# Fitting a minibinder to a bacterial CoA-binding protein

Picture a patch of protein surface made mostly of loops. On one side, a phenylalanine sits among proline, valine and alanine. Nearby lie small polar residues, several arginines and a pair of helical glutamates. This is the surface our minibinder covers on its target, a bacterial CoA-binding protein.

Here is the target: MDTGNLTQSELIKIIRESRSIAVVGLSANPNRDSFLVAAYLQRVGYRIIPVNPFVAEVLGEKAYPTLKEIPPNIPIDIVDVFRRSEEVPQIVQEAVSLKNPPRLIWLQLGADNKEAAEYSRNNGIPLVMHACLRVEHARLMKGEQLE

And here is the starting binder: LRELLDDNAADGLGNAASILADPEKRKSPANQAILRNLRRYIEENPDRLDRFLSELEQEPEEVQQEFEQMFQGNLAVFRRYAREVIREERRRRQ

Predicted complex (target, then binder):
């Protein structure tokens, strides 16, 4: 897991305080990792905001074609990315340029991109890669099971 | 060949093509929004999609059948629509 300069205590704080996760590349197919991870995050209490131009709805939530088309009155605390590495830079640039940028960007396995990670971190947004948010949430929140 | 499509397209074009092919599905505002997103995707990627369609036509029948299943049997409808949008976009850029 590559957290850059983000400490584990800072990561735990962001994960615990966050309420909403925009999932970029969220599939409506329940056999896809993006669906399974988003279903877990929804089950543990996060609002899921699907980002996918080719579906109307996932997990009972309205889908938006891009991060920028999410209404600004809907907060985005974490951006969780399920896209190929070569597609990641545009998504990270979009997330960083939002009027209300996220507190954290998470690149799922297969979405690794060192250049995008440096760009996000240099623009003040922590980024985690080489890990699954579901796996790390379950591990990190094990000591915080008050919720 | 598949690499000419981004991940959203590879996962979602079957749904979009089924909406193109079905007048009842097109009545839904949500599905109308998907078709606008499809048109935008094609307009933003005309050369990539033209190449995808051309290369697919040159593939063995087994590969073409795999993509027919991906498009839920609506590959011909998608191909015709995409080529028209590509033609319109190239004319507009002239």
């Amino acid at each position: 897991m590559d957290t850059g300069n983000l400490t584990q205590s800072e990561l735990i704080k962001i994960i615990r305080e966050s309420r909403s996760i925009a999932v970029v590349g969220l599939s409506a197919n329940p056999n896809r990792d993006s669906f399974l991870v988003a279903a877990y995050l929804q089950r543990v209490g996060y609002r899921i905001i699907p980002v996918n131009p080719f579906v109307a709805e996932v997990l009972g939530e309205k889908a938006y074609p891009t991060l920028k088309e999410i209404p600004p009155n809907i907060p985005i605390d974490i951006v969780d990315v399920f896209r190929r590495s070569e597609e990641v830079p545009q998504i990270v640039q979009e997330a960083v340029s939002l009027k209300n940028p996220p507190r954290l960007i998470w690149l799922q396995l297969g979405a690794d991109n060192k250049e995008a990670a440096e760009y996000s971190r240099n623009n003040g947004i922590p980024l985690v890669m080489h890990a699954c948010l579901r796996v790390e949430h379950a591990r990190l929140m094990k000591g915080e099971q008050l919720e | 060949l598949r690499e000419l499509l981004d991940d959203n397209a590879a996962d979602g074009l079957g749904n979009a093509a089924s909406i193109l092919a079905d007048p009842e599905k097109r009545k839904s505002p949500a599905n109308q929004a998907i078709l606008r997103n499809l048109r935008r995707y094609i307009e933003e990627n005309p050369d990539r999609l033209d190449r995808f369609l051309s290369e697919l036509e040159q593939e063995p029948e087994e590969v073409q059948q795999e993509f027919e299943q991906m498009f839920q049997g609506n590959l011909a409808v998608f191909r015709r629509y995409a080529r028209e949008v590509i033609r319109e976009e190239r004319r507009r850029r002239q």

Every structure and outcome we discuss is a computer prediction, with nothing measured in an assay.

At the outset, the binder's helix 1 and the loop before it meet the target's R32, R83 and R84, while helices 1 and 3 both touch the target's F54. We build each design on the best so far, the incumbent. The residues we change always belong to the binder, and the partners they touch belong to the target.

## 1. N15->Q and R40->M

N15, in helix 1, hydrogen-bonds to the backbone of F54, and R40, in helix 3, forms a salt bridge with E69. With both changed, the predicted interaction loses strength against the incumbent. Glutamine only grazes F54 and V55, and methionine finds no lasting partner. Either missing polar link could be responsible, and we keep the starting binder.

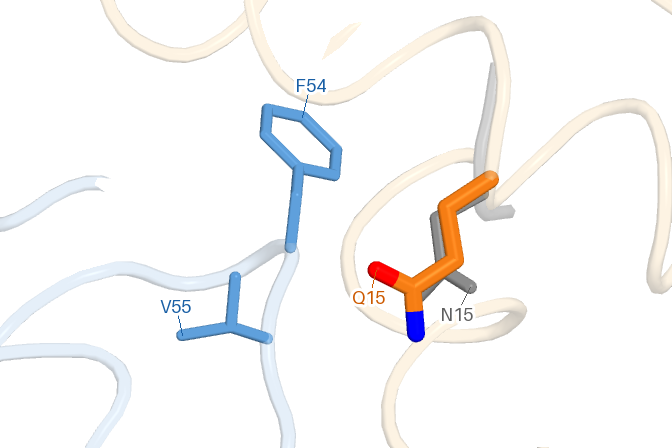
N15->Q beside target F54 and V55, with the old side chain gray, the new one orange and target residues blue. Throughout, dashed lines are the polar contacts of just the one model drawn; the text counts only contacts that most of the models share.

## 2. D11->E and N37->Q

In helix 1, D11 hydrogen-bonds to S27 and pairs with R32. In helix 3, N37 bonds to the P53 backbone and touches P53 and P65. This variant is predicted to perform on par with the incumbent, which stays. Glutamate preserves both links, suggesting that a longer acid fits. Q37 gives up its hydrogen bond but adds contact with F54.

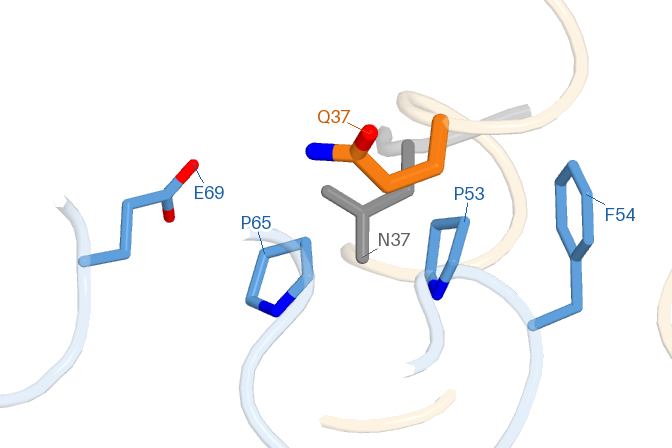
N37->Q near target P53, F54, P65 and E69.

## 3. L5->Y and E88->R

L5, in the opening loop, bonds to R84 through its backbone, while E88, in helix 6, has no regular partner. The modelled complex binds more tightly than the incumbent, so both changes carry forward. Y5 keeps the backbone bond and R88 remains unengaged. Nearby contacts rearrange, with the binder's R2 and D6 now meeting R84, but they do not clearly explain the gain.

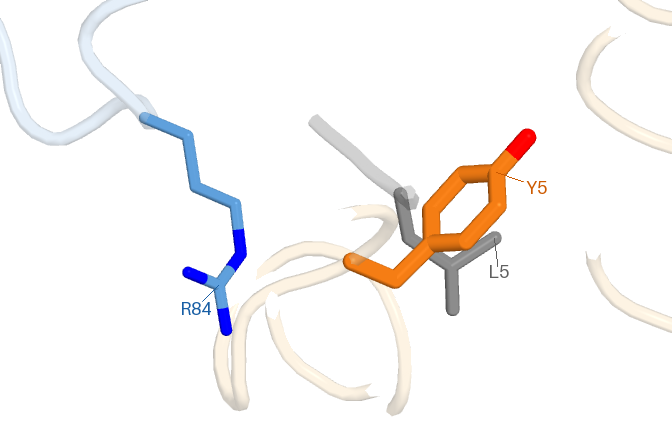
L5->Y beside target R84, with the old binder laid onto the new pose.

## 4. A9->Q and Y41->F

A9, in helix 1, just brushes R83, and Y41, in helix 3, rests on F54. Judged against the incumbent, this variant's predicted hold is far firmer, and we adopt both changes. Yet Q9 still only brushes R83, and F41 still rests on F54. Elsewhere, the binder's I34 gains contact with A56 and its R40 loses the bridge to E69. The contacts leave so large a gain unexplained.

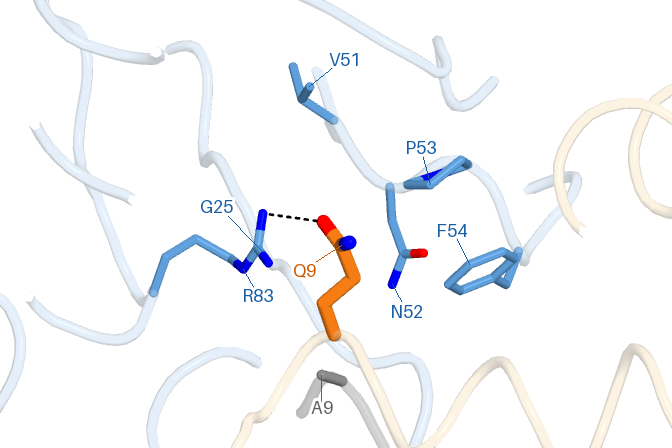
A9->Q among target G25, N52, P53, F54 and R83.

## 5. Q9->Y and N15->I

Q9 lies at the edge of R83, and N15 bonds to the F54 backbone. On this prediction, the pair would make binding much weaker. Tyrosine reaches G25, N52, P53 and F54 and hydrogen-bonds to R83, but isoleucine's side chain cannot replace the bond from N15. That loss, or the ring's bulk, may outweigh the added contacts.

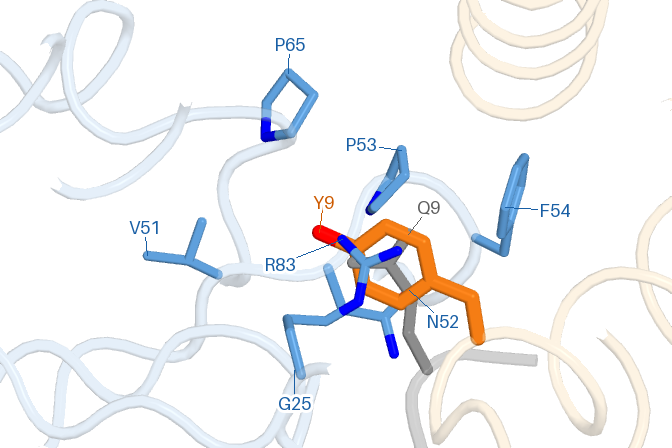
Q9->Y among target G25, N52, P53, F54 and R83.

## 6. N8->G and L38->M

In the incumbent, N8 of helix 1 lies against S27 and hydrogen-bonds to S34, while L38 of helix 3 leans on F54. The variant's computed interaction loses strength. Glycine scarcely reaches the target, and methionine only skims F54. Both positions give up contact, and glycine may also loosen the helix.

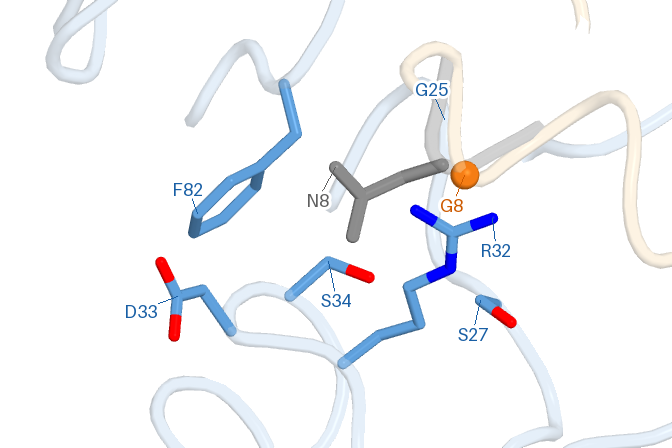
N8->G near target G25, S27, R32 and S34.

## 7. D6->Q and F41->Y

D6, in the loop, now has no consistent partner, and F41 sits against F54. The variant is predicted to perform on par with the incumbent, which we keep. Q6 grazes R32, and tyrosine maintains the contact with F54. Either ring seems acceptable at 41, hinting that Q9 mattered more in design 4, although neither comparison isolates it.

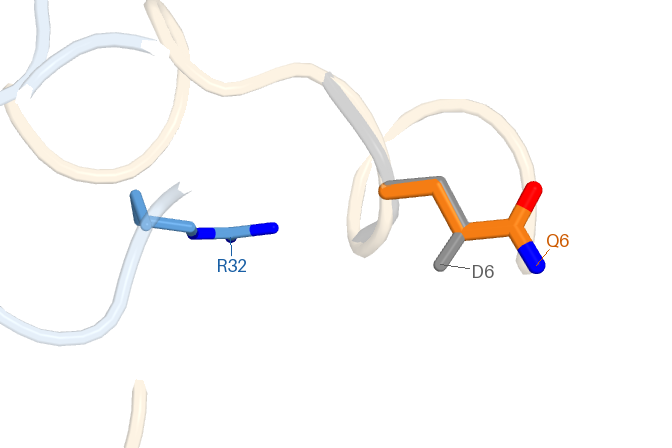
D6->Q beside target R32.

## 8. Q9->H and F41->V

Q9 lightly touches R83, while F41 sets its ring against F54. The modelled complex binds far less tightly than the incumbent. Histidine meets P53 and F54 and hydrogen-bonds to R83, and valine still reaches F54, so the contacts offer no obvious cause. Perhaps a ring fits poorly at 9, or valine is too small to replace one at 41.

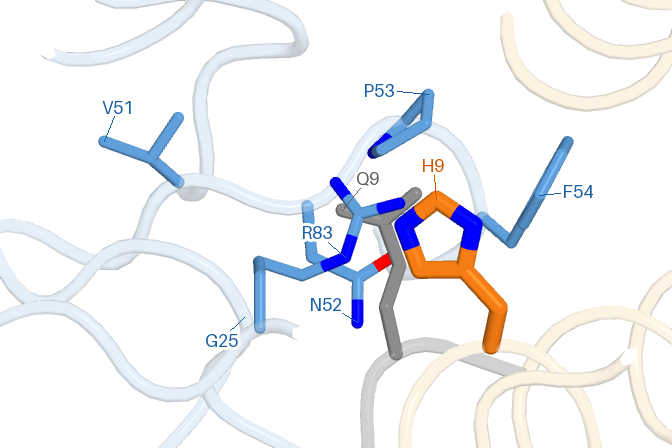
Q9->H near target P53, F54 and R83.

## 9. D11->Q and A30->M

D11 bonds to S27, touches N29 and pairs with R32, whereas A30, in helix 3, hardly reaches A56. Against the incumbent, this variant's predicted hold is much looser. Methionine settles on A56, and glutamine bonds to N29 and touches R32, but the salt bridge and the S27 bond disappear. Since glutamate was tolerated, the lost charge is the likely cause.

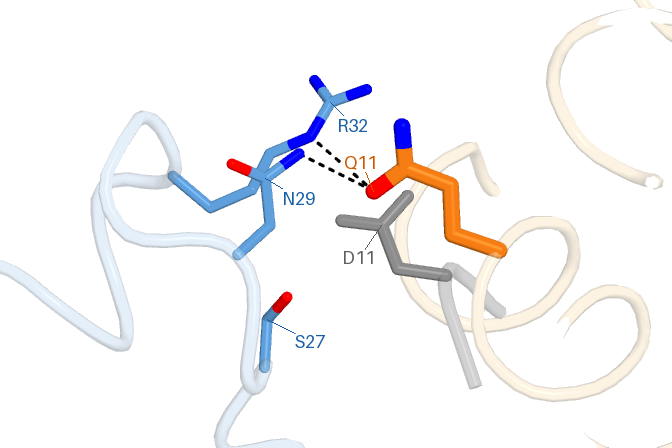
D11->Q beside target S27, N29 and R32.

## 10. N8->Q and L38->Q

N8 engages S27 and S34, and L38 gives F54 a hydrophobic neighbor. On this prediction, two glutamines would make binding weaker. Q8 moves toward P53, F54 and R83, while Q38 stays on F54. Meanwhile the binder's D11 loses its salt bridge and its L13 leaves F54, so the cost may come from disturbing the neighbors.

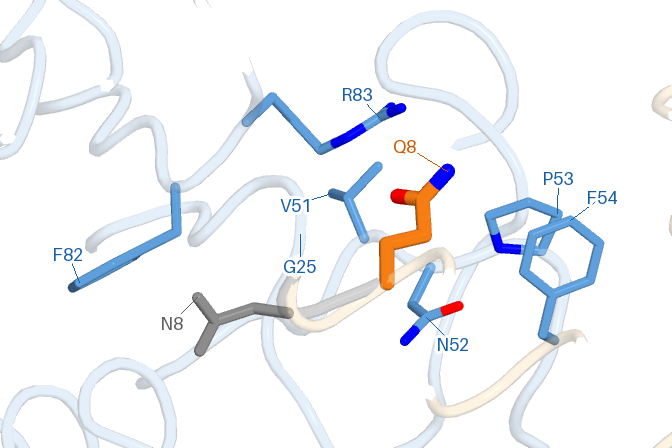
N8->Q among target G25, N52, P53, F54 and R83.

## 11. L13->F and L38->D

These leucines press on F54 from helices 1 and 3. The predicted interaction loses a great deal of strength against the incumbent, and the binder cannot be placed reliably enough to read its contacts. Burying an aspartate beside a phenyl ring is plausibly costly, and the larger F13 may add crowding.

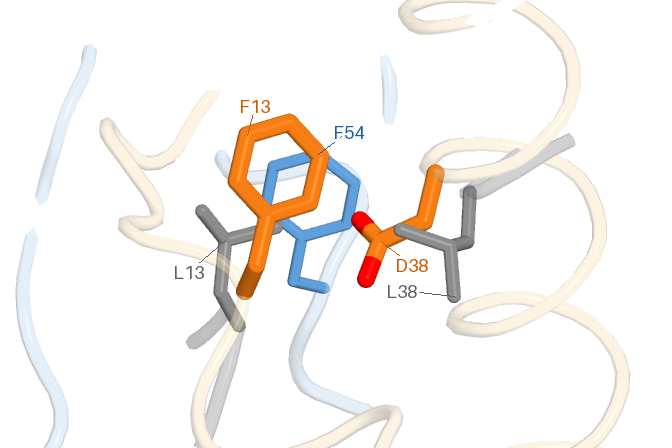
L13->F and L38->D around target F54, with the variant laid onto the earlier design's pose.

## 12. D6->N and I34->V

D6 lacks a steady partner, while I34, in helix 3, spans F54, V55 and A56. The variant's predicted performance matches the incumbent's, and neither change is kept. N6 brushes R32, and valine covers the same three residues, which probably explains why a smaller hydrophobic side chain suffices. The binder's L38 slips off F54 with no evident net cost.

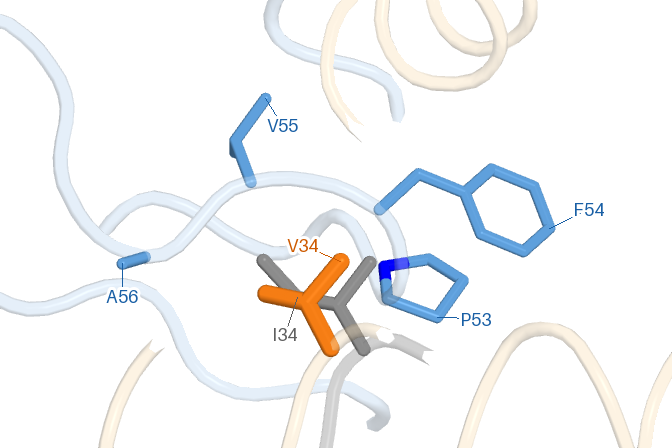
I34->V against target P53, F54, V55 and A56.

## 13. D7->E and D11->Q

D7, in helix 1, only grazes R32, whereas D11 pairs with it and bonds to S27. The complex is expected to bind far less tightly than the incumbent. E7 now forms a salt bridge with R32, and Q11 has just a hydrogen bond to N29. Apparently an acid at 7 cannot stand in for one at 11.

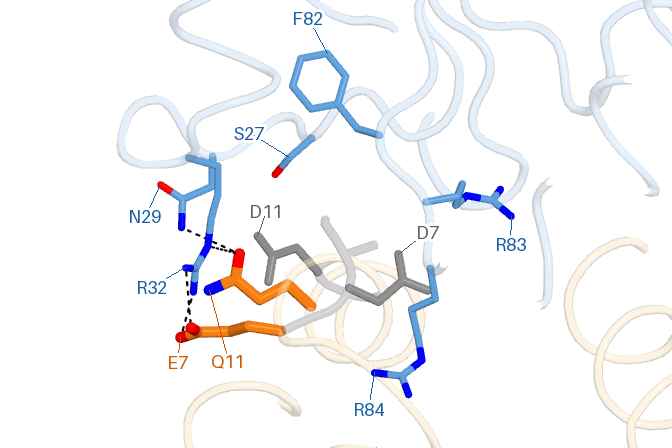
D11->Q and D7->E near target S27, N29, R32 and R84.

## 14. D11->P and F41->Q

D11 holds S27, N29 and R32, and F41 lies on F54. Judged against the incumbent, the computed hold is far looser, and no trustworthy pose emerges. Proline removes the charge and may distort helix 1, while glutamine puts a polar group in place of a ring. Either could do the damage.

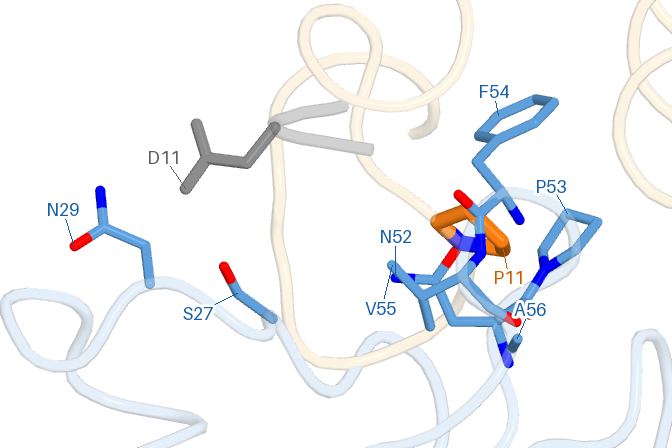
D11->P with target S27, N29 and F54, the variant laid onto the earlier design's pose.

## 15. D50->E and F67->Y

D50 sits in helix 4 and F67 in helix 5, neither in sustained contact with the target. On this prediction, the changes would make binding stronger, and both join the incumbent. The new residues have no steady partners either, but the binder's N8 gains contact with G25 and its Q9 hydrogen-bonds to E87. The effect is presumably indirect, perhaps through how the helices settle.

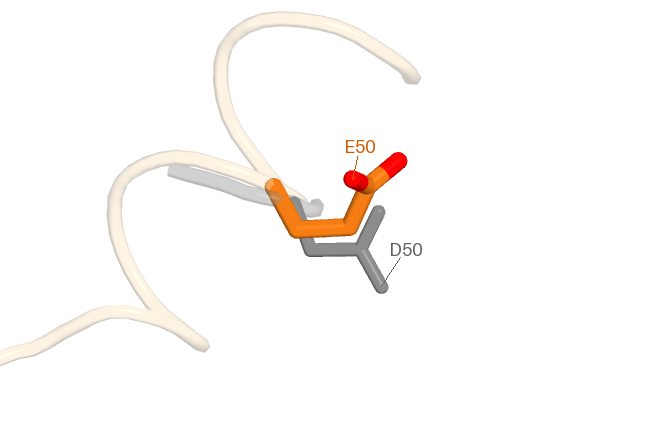
D50->E, with no target residue close enough to be drawn.

## 16. N8->K and L13->K

N8 nestles against G25 and S27 and bonds to S34, while L13 touches F54. The predicted interaction falls far below the incumbent's in strength, and the binder's placement becomes uncertain. Lysine at 8 would probably bring positive charge near the target's arginines, and lysine at 13 would put charge into a hydrophobic contact.

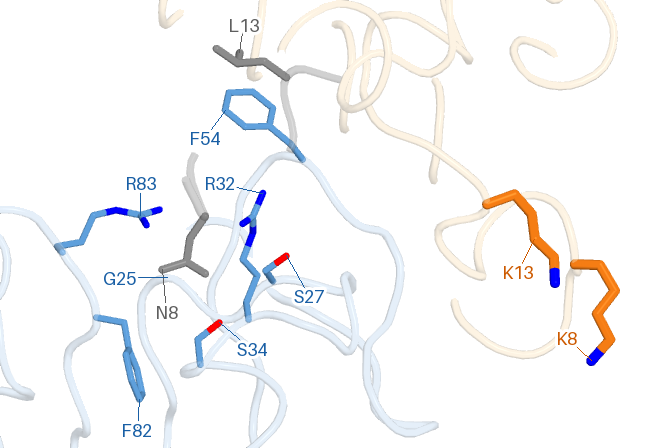
N8->K and L13->K near target S27, R32, S34 and F54, with the variant laid onto the earlier design's pose.

## 17. N8->G and R48->K

N8 contacts G25, S27 and S34. R48, in helix 4, pairs with E86 while lying near the like-charged R84. This variant is predicted to perform much worse than the incumbent. Glycine loses the S34 bond, lysine switches to E87, and the binder's Q9 loses its bond to E87. Both designs with glycine at 8 suffer, which points to that position without clearing K48.

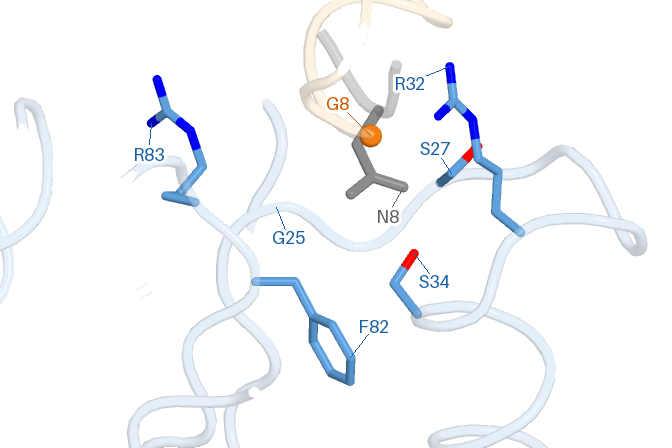
N8->G near target G25, S27, R32 and S34.

## 18. D7->E and L13->Q

D7 now forms a salt bridge with R32, and L13 rests on F54. The modelled complex binds much less tightly than the incumbent. Both replacements keep those partners, and only the bond from the binder's Q9 to E87 is lost, so the contacts explain little. Polar glutamine may simply suit F54 less well than leucine does.

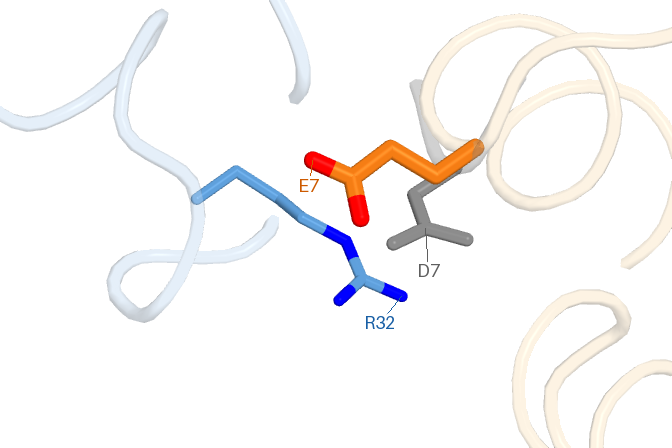
D7->E beside target R32.

## What this target wants

The best binder is design 15, which carries L5->Y, A9->Q, Y41->F, D50->E, F67->Y and E88->R. It is predicted to bind far better than the starting binder, with a confidently modelled interface.

Its sequence is: LRELYDDNQADGLGNAASILADPEKRKSPANQAILRNLRRFIEENPDRLERFLSELEQEPEEVQQEYEQMFQGNLAVFRRYAREVIRRERRRRQ

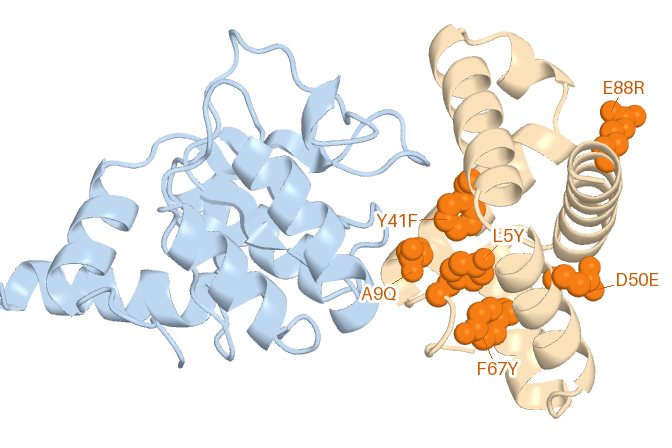
The whole final complex, with the target pale blue, the binder pale orange and side chains that differ from the start as orange spheres.

Because the changes come in pairs, our lessons about single positions are inferences. Around the target's F54, the predictions favor hydrophobic side chains: leucines at binder positions 13 and 38, isoleucine or valine at 34, and phenylalanine or tyrosine at 41.

Beside that cluster, they favor well-placed polar groups. These are an acid at 11 for the target's S27 and R32, asparagine at 8 for its S34, asparagine at 15 for its F54 backbone, and glutamine at 9 near its R83 and E87. The binder's R48 adds a bridge to E86, while positions 6 and 37 appear more forgiving.

The predictions disfavor removing the charge at 11, resizing residue 8, and putting polar or charged side chains at 13 or 38. Rings at 9 also look risky: they touch more of the target, yet both designs carrying one are predicted to bind much more weakly.